The target is a nucleotidyltransferase domain-containing protein from Bacillota.

Target sequence: MFDLEVWLADYVRVMRSAFGGRVRFIGIQGSRARGEAAEGSDIDVVLILDRLDFDDLRRYREAAEALPHRELLCGFVSGADELRDWDRGELFGFYHDTRPVLGRLEELIPVPGAGDARRAVHSGACGIYHACAHNYLHERDAGLLAALLKTSRFVLRARCFCETGRYFSSLDELAERLTGADRAVLELSRGGADFEAASRVLYDWARGLIEEYAI

Starting minibinder sequence: MRFRRRYRRLRRIVDRILRRFGSSSPDDPDLRRELFRIIRAFFRMLFFGGFHSFPFRRVFRKTFRSELRRLMKKHGFSDEEIREIIRVIMQQMF

Structure prediction before any mutation:
């Protein structure tokens, strides 16, 4: 049985041994951060160093070889300056999906606000629109459609933040706030969707958001 | 260009591993057809779908693993075999 807290303690120890005081932040994201992980889930660890030179990537790779379950390691690694200057729309989702282990993100980045949430909605809608069209025309894969529907949850959370100033990570709480097409997309993301009908709903929804958030 | 080369390499590696671990039905044409259909669709989405946002990338990886695991469990692979095959596919794709 995988013990995340034991693994994270090892990760912290290994990274502090390799980088010392250069370690500015360590966190965990995704399903493991939310307590929703299956045994084979990725370990979405975050490491922020004071700076990340190319030679530091070699050092990181060598240090990570000592960790158990390194095949699941899907981490984000960055220098502090690059994170501070990261794309604000991506940073919005990044910030709200990160559980701190060592340090505080608020000391490294400006806390994302409503403008960043708007950027996250617009960028996400553009991506979903394109990918949905690609899948419908070329791949016809129900799994890819399911992935896009689940990805739309993050767009919906950002949209809710634009409207309320609050981030709702719980799907049930998010659903209580949604109506119309937003609610329909969320419900389709729960599974069991008909391919043709769900593709249409998702496509039209994404298209509408592109127009609404164009500024 | 890069897509064809990388996909061809991935396909060869997967074929090798399936022969090594396909104890109950090593030449199951239904398994191979559906496995490569899934791999190809997800690989093409990475190259041509143009969508690499933070949430999609993570959801994409999770969904891909889940689809592969479900297919291989349906065809009688052990959990250990499934972990090793998925590990190799993921390394080659990502």
């Amino acid at each position: 049985m995988f013990d995340l807290e034991v693994w994270l303690a090892d990760y912290v120890r290994v990274m502090r041994s390799a980088f010392g005081g250069r370690v500015r932040f360590i966190g965990i994201q995704g399903s493991r951060a939310r307590g929703e992980a299956a045994e084979g889930s990725d370990i979405d660890v975050v490491l922020i160093l004071d700076r990340l030179d190319f030679d530091d990537l070699r050092r990181y790779r060598e240090a990570a070889e000592a960790l158990p379950h390194r095949e699941l390691l899907c981490g984000f690694v960055s220098g502090a300056d690059e994170l501070r200057d990261w794309d604000r729309g991506e940073l919005f989702g990044f910030y709200h999906d990160t559980r701190p282990v060592l340090g505080r993100l608020e000391e490294l980045i400006p806390v994302p606000g409503a403008g960043d949430a708007r950027r996250a909605v617009h960028s996400g809608a553009c991506g979903i629109y394109h990918a949905c069209a690609h899948n419908y025309l070329h791949e016809r894969d129900a799994g890819l459609l399911a992935a896009l529907l689940k990805t739309s949850r993050f767009v919906l959370r950002a949209r809710c933040f634009c409207e309320t100033g609050r981030y709702f990570s719980s799907l049930d709480e998010l659903a209580e706030r949604l109506t119309g097409a937003d609610r329909a997309v969320l419900e389709l993301s729960r599974g069991g969707a008909d391919f043709e009908a769900a593709s249409r709903v998702l496509y039209d929804w994404a298209r509408g958001l592109i127009e609404e958030y164009a500024i | 260009m890069r897509f064809r080369r990388r996909y061809r390499r991935l396909r060869r590696i997967v074929d090798r591993i399936l022969r090594r671990f396909g104890s109950s039905s090593p030449d199951d044409p239904d398994l191979r057809r559906e496995l490569f259909r899934i791999i190809r669709a997800f690989f093409r989405m990475l190259f041509f779908g143009g969508f690499h946002s933070f949430p999609f990338r993570r959801v994409f990886r999770k969904t891909f693993r889940s689809e592969l695991r479900r297919l291989m469990k349906k065809h009688g692979f052990s959990d250990e075999e499934i972990r090793e095959i998925i590990r190799v596919i993921m390394q080659q794709m990502f």

All structures and binding outcomes described here are computed predictions, not measurements.

The first design carries Phe51Trp, in a binder loop where phenylalanine lies against the target's Gly127, Ile128, Ala131, Leu148 and Thr151. Bearing this mutation, the binder is predicted to bind less strongly than the starting sequence, which remains the reference, the best design so far. Tryptophan keeps only Gly127 of that patch and reaches target Ser123, while binder Phe54 and Arg58 lose some packing. The larger ring probably does not fit where phenylalanine sat.

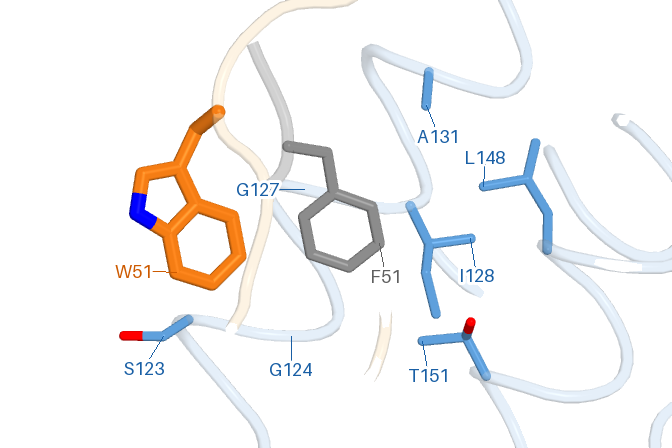
Phe51Trp, with the old side chain in gray, the new one in orange and target residues, including Ser123, Gly127 and Ala131, in blue. Dashes in these pictures mark polar contacts in a single prediction; only those that persist from model to model count as bonds in the text.

Arg61Leu replaces an arginine in binder helix 3 that forms a salt bridge with target Asp42 and rests on Cys74. This variant's predicted affinity sinks far below that of the reference. Leucine finds no lasting partner, which suggests that this acidic site needs arginine's charge and reach.

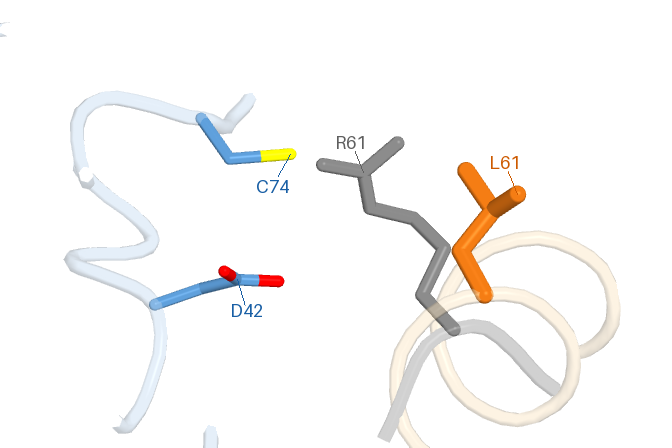
Arg61Leu beside target Asp42 and Cys74.

Arg83Lys alters a helix 4 residue that only grazes target Glu39. The prediction is that binding holds steady, so the reference stays. Lysine pairs with target Glu71, but an exposed salt bridge may gain little over contact with water.

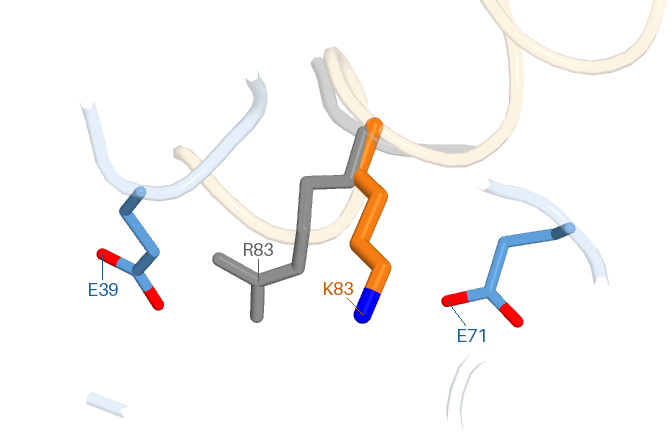
Arg83Lys with target Glu39 and Glu71.

Pro55Ile lies early in helix 3, where proline leans on target Phe154. The binder bearing it is expected to hold the target better than the reference, and takes its place. Isoleucine keeps Phe154 and adds target Gly93, while binder Phe54 gains a backbone hydrogen bond to target Glu90. Both the larger hydrophobic side chain and release from proline's backbone constraint may contribute.

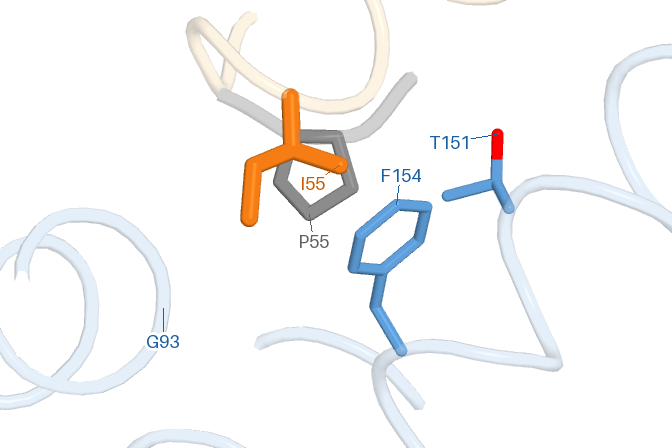
Pro55Ile among target Gly93, Thr151 and Phe154.

Ser53Val changes a loop serine in marginal contact with target Glu90. With it in place, the modelled binder falls far short of the reference. Valine packs against Glu90, plausibly shielding the carboxylate from water without offering a hydrogen bond in return.

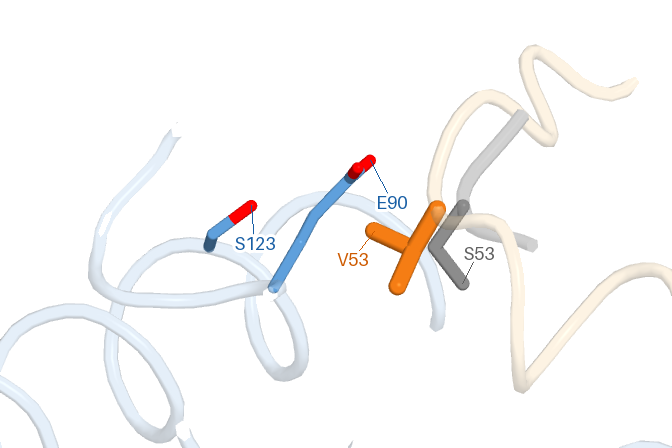
Ser53Val near target Glu90 and Ser123.

Ala41Pro + Lys62Arg + Arg65Gln spans helices 2 and 3. On the target, the alanine touches Asp141, the lysine brushes Ser31 and Glu36, and the arginine forms a salt bridge with Asp42. The design ranks far below the reference in predicted binding. Binder Gln65 retains only a hydrogen bond to Asp42, and Arg62 bonds to the Glu36 backbone but approaches the like-charged target Arg34. Binder Pro41 still touches Asp141, which loses its salt bridge with binder Arg37. Poorer charge pairing and a proline within a helix are both plausible causes.

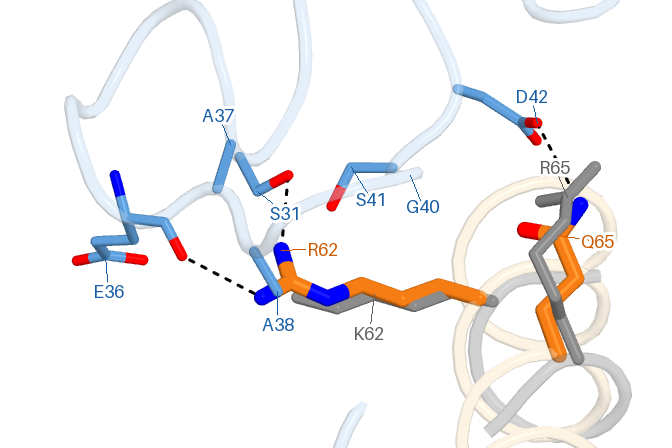
Lys62Arg and Arg65Gln with target residues including Ser31, Glu36 and Asp42.

In Phe42Trp + Gly49Ala + Lys62Glu, the first two mutations fall in helix 2. The phenylalanine covers target Gly143 and Leu144, the glycine makes a backbone hydrogen bond to target His130, and the lysine skims target Ser31 and Glu36. Bearing these mutations, the binder is predicted to bind more strongly, and it becomes the reference. Tryptophan keeps the old packing, extends to target Ala147 and hydrogen-bonds to target Asp141. Alanine trades the His130 bond for packing on target His134, while glutamate makes little contact. Binder Ser53 also gains a hydrogen bond to target Glu90. The indole's broad face and NH donor seem well suited to their site, but no mutation can be credited alone.

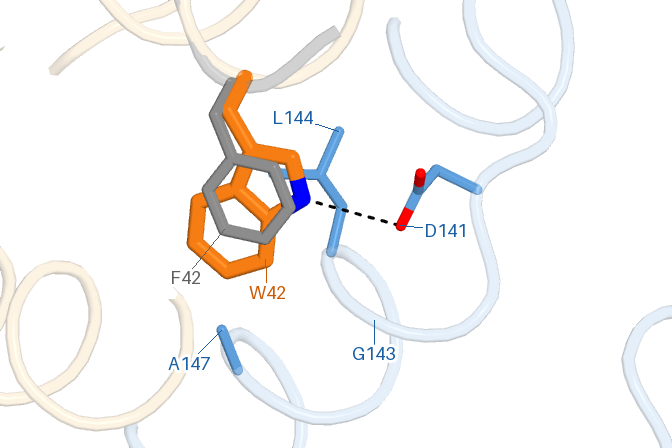
Phe42Trp with target Asp141, Gly143, Leu144 and Ala147.

Phe51Ile returns to the loop phenylalanine, which now contacts target Gly127, Ala131 and Leu148. The variant's computed affinity rises above that of the reference, and the mutation is carried forward. Isoleucine scarcely reaches Ala131, so added contact cannot explain the gain. Taken with the tryptophan result, this suggests a crowded position where less bulk lets the binder settle.

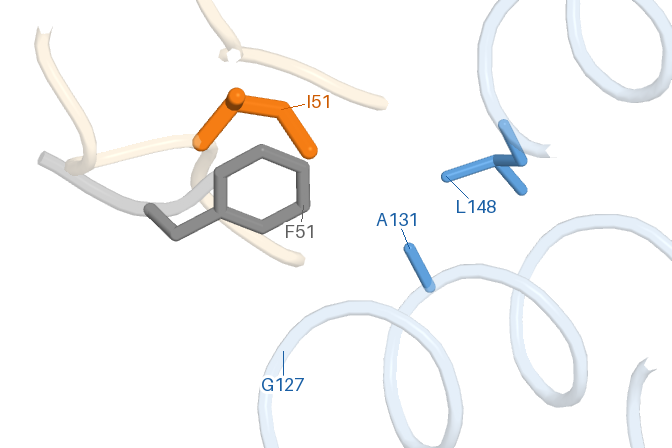
Phe51Ile with target Gly127, Ala131 and Leu148.

Pro26Leu affects a loop proline with no stable target contact. Predicted binding deteriorates, and the mutation is dropped. Leucine has no partner either, although binder Arg58 loses its packing on target Gly30. The contacts offer little explanation; proline may help hold the binder's shape.

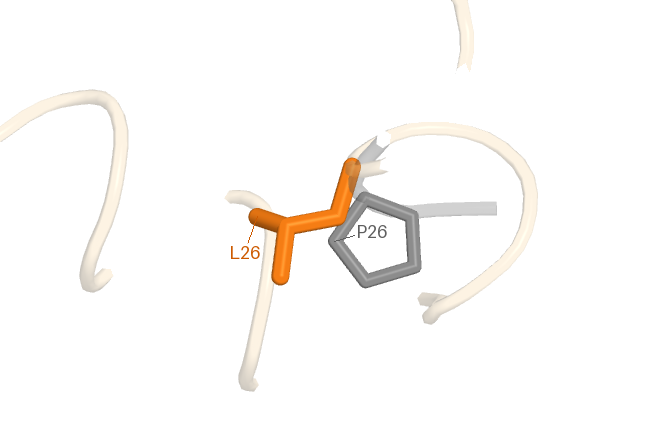
Pro26Leu, with no target residue close enough to draw.

Ile55Gln + Asp79Glu + Met90Leu changes the isoleucine on target Phe154 and two helix 4 residues that lack steady target contacts. This binder is expected to hold the target about as well as the reference, which is retained. Glutamine still lies on Phe154 and hydrogen-bonds to the backbone of target Gly93, while binder Glu79 nears the like-charged target Glu39. These effects may be small or may cancel.

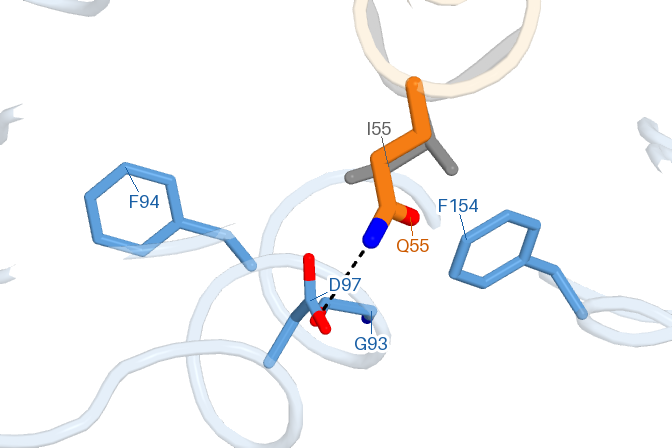
Ile55Gln with target Gly93, Phe94, Asp97 and Phe154.

Phe54Ile replaces a helix 3 residue that rests on target Gly75 and Phe76 and bonds through its backbone to Glu90. With it in place, the modelled binder appears to match the reference and does not replace it. Isoleucine preserves the Phe76 contact and the backbone bond, so an aromatic ring seems unnecessary here.

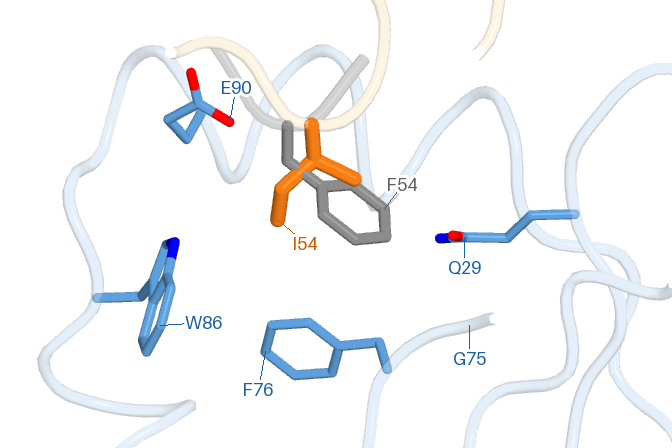
Phe54Ile with target residues including Gly75, Phe76 and Glu90.

Phe54Ile + Ile55Gln + Arg87Ala revisits the residues lying on target Phe76 and Phe154, and shortens a helix 4 arginine that just reaches target Glu71. The design ranks alongside the reference in predicted binding and is not adopted. Isoleucine keeps Phe76, glutamine meets Phe154 and target Asp97, and alanine has no steady partner. Continued cover of the target's aromatic residues may explain the tolerance, and the arginine appears dispensable.

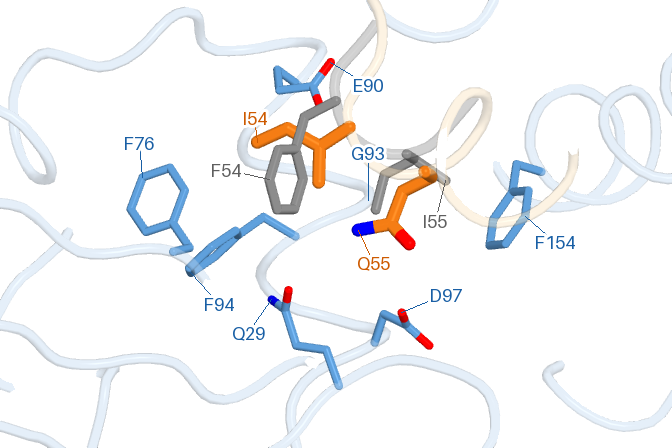
Phe54Ile and Ile55Gln with target residues including Phe76, Glu90, Asp97 and Phe154.

Gln91Arg alters a helix 4 glutamine that does not engage the target. Bearing it, the binder is predicted to bind with essentially unchanged strength, and the reference stands. Arginine also finds no partner, so the added charge probably has little to act on.

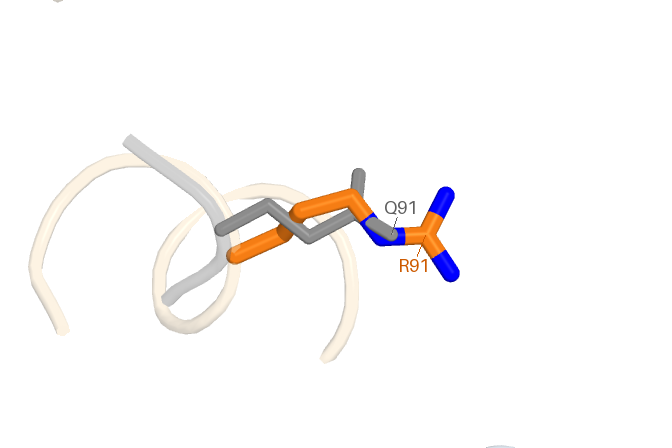
Gln91Arg, with no target residue near enough to show.

Arg58Lys changes a helix 3 arginine that hydrogen-bonds to the target's Gln29, touches Gly30 and forms salt bridges with Asp44 and Asp97. The variant's predicted affinity stays about level with that of the reference, which is kept. Lysine preserves the Gln29 bond and the Asp97 bridge but merely packs against Asp44, while binder Arg83 gains a bridge to target Glu39. Either positive side chain seems able to serve.

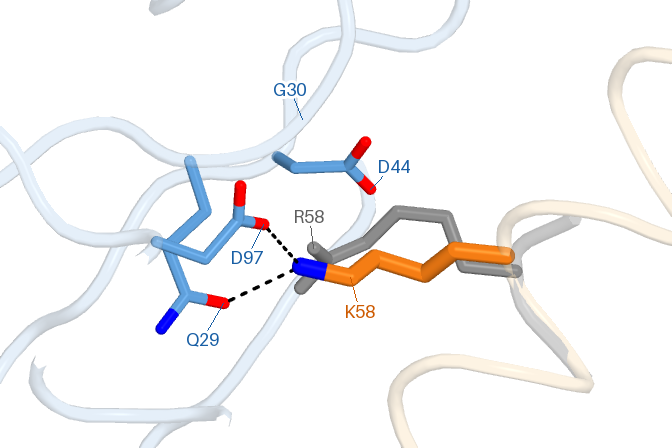
Arg58Lys among target Gln29, Gly30, Asp44 and Asp97.

Ala41Leu + Ile55Lys + Phe56Leu involves helices 2 and 3. On the target, the alanine touches Glu139 and Asp141, the isoleucine Phe154, and the phenylalanine Gly124, Ile128 and Thr151. Predicted binding deteriorates sharply, and the design is set aside. No reliable bound arrangement emerges, so contacts cannot explain the loss.

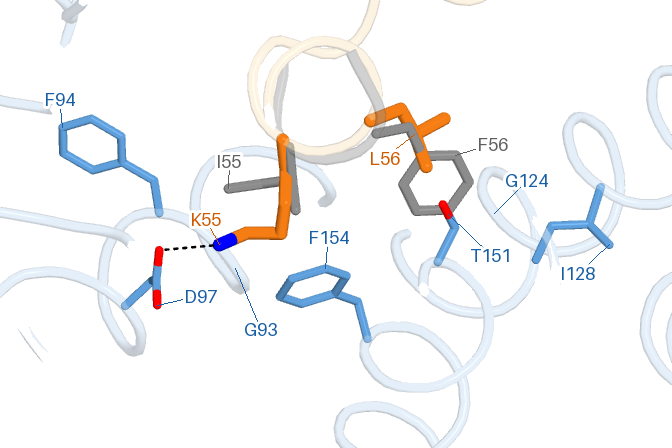
Ile55Lys and Phe56Leu with target residues including Gly124, Ile128 and Phe154.

Ile55Lys + Phe56Leu + Thr63Phe combines the same helix 3 pair with mutation of a threonine that rests on target Ala147. This binder is expected to hold the target far less well than the reference. Lysine lies on target Gly93 and Phe154, leucine keeps only target Thr151, and the new phenylalanine spreads over target Ala146, Ala147 and Lys150. Binder Trp42 loses its hydrogen bond to target Asp141. Two large losses cast suspicion on the shared pair, perhaps through reduced packing at position 56, but neither mutation is tested alone.

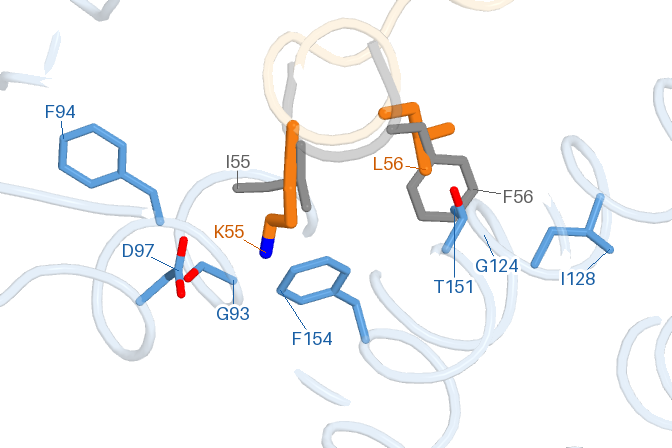
Ile55Lys and Phe56Leu with target residues including Gly93, Thr151 and Phe154.

The best design overall is Phe42Trp + Gly49Ala + Phe51Ile + Pro55Ile + Lys62Glu. Its interface is modelled with confidence, and its predicted binding is far better than that of the starting design.

Final sequence: MRFRRRYRRLRRIVDRILRRFGSSSPDDPDLRRELFRIIRAWFRMLFFAGIHSFIFRRVFRETFRSELRRLMKKHGFSDEEIREIIRVIMQQMF

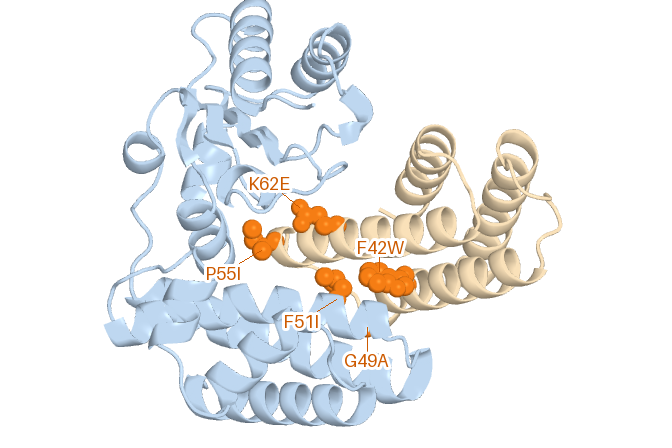
The final complex, with the target in pale blue, the binder in pale orange and side chains that differ from the start as orange spheres.

The predictions favor a binder that brings positive charge to the target's acidic patch and hydrophobic side chains to its helical surface. Binder Arg58, Arg61 and Arg65 engage the patch formed by target Asp42, Asp44 and Asp97. The case for keeping Arg61 is clearest, and position 58 also accepts lysine. Binder Trp42, Met45, Ala49, Phe56, Val59 and Phe60 cover the target helices between Gly124 and Thr151, flanked by salt bridges from binder Arg37 and Arg44 to target Asp141 and Glu139, respectively.

Around the binder loop leading into helix 3, the predictions favor isoleucine over an aromatic ring at 51, a small polar serine at 53, phenylalanine or isoleucine at 54, and isoleucine over proline at 55, where glutamine also appears tolerated. They disfavor tryptophan at 51, valine at 53, and leucine at 26 or 61. Proline or leucine at 41, lysine at 55, leucine at 56, arginine at 62, phenylalanine at 63 and glutamine at 65 are suspect, though only on the evidence of combined mutations. The changes sampled in helix 4 make little predicted difference.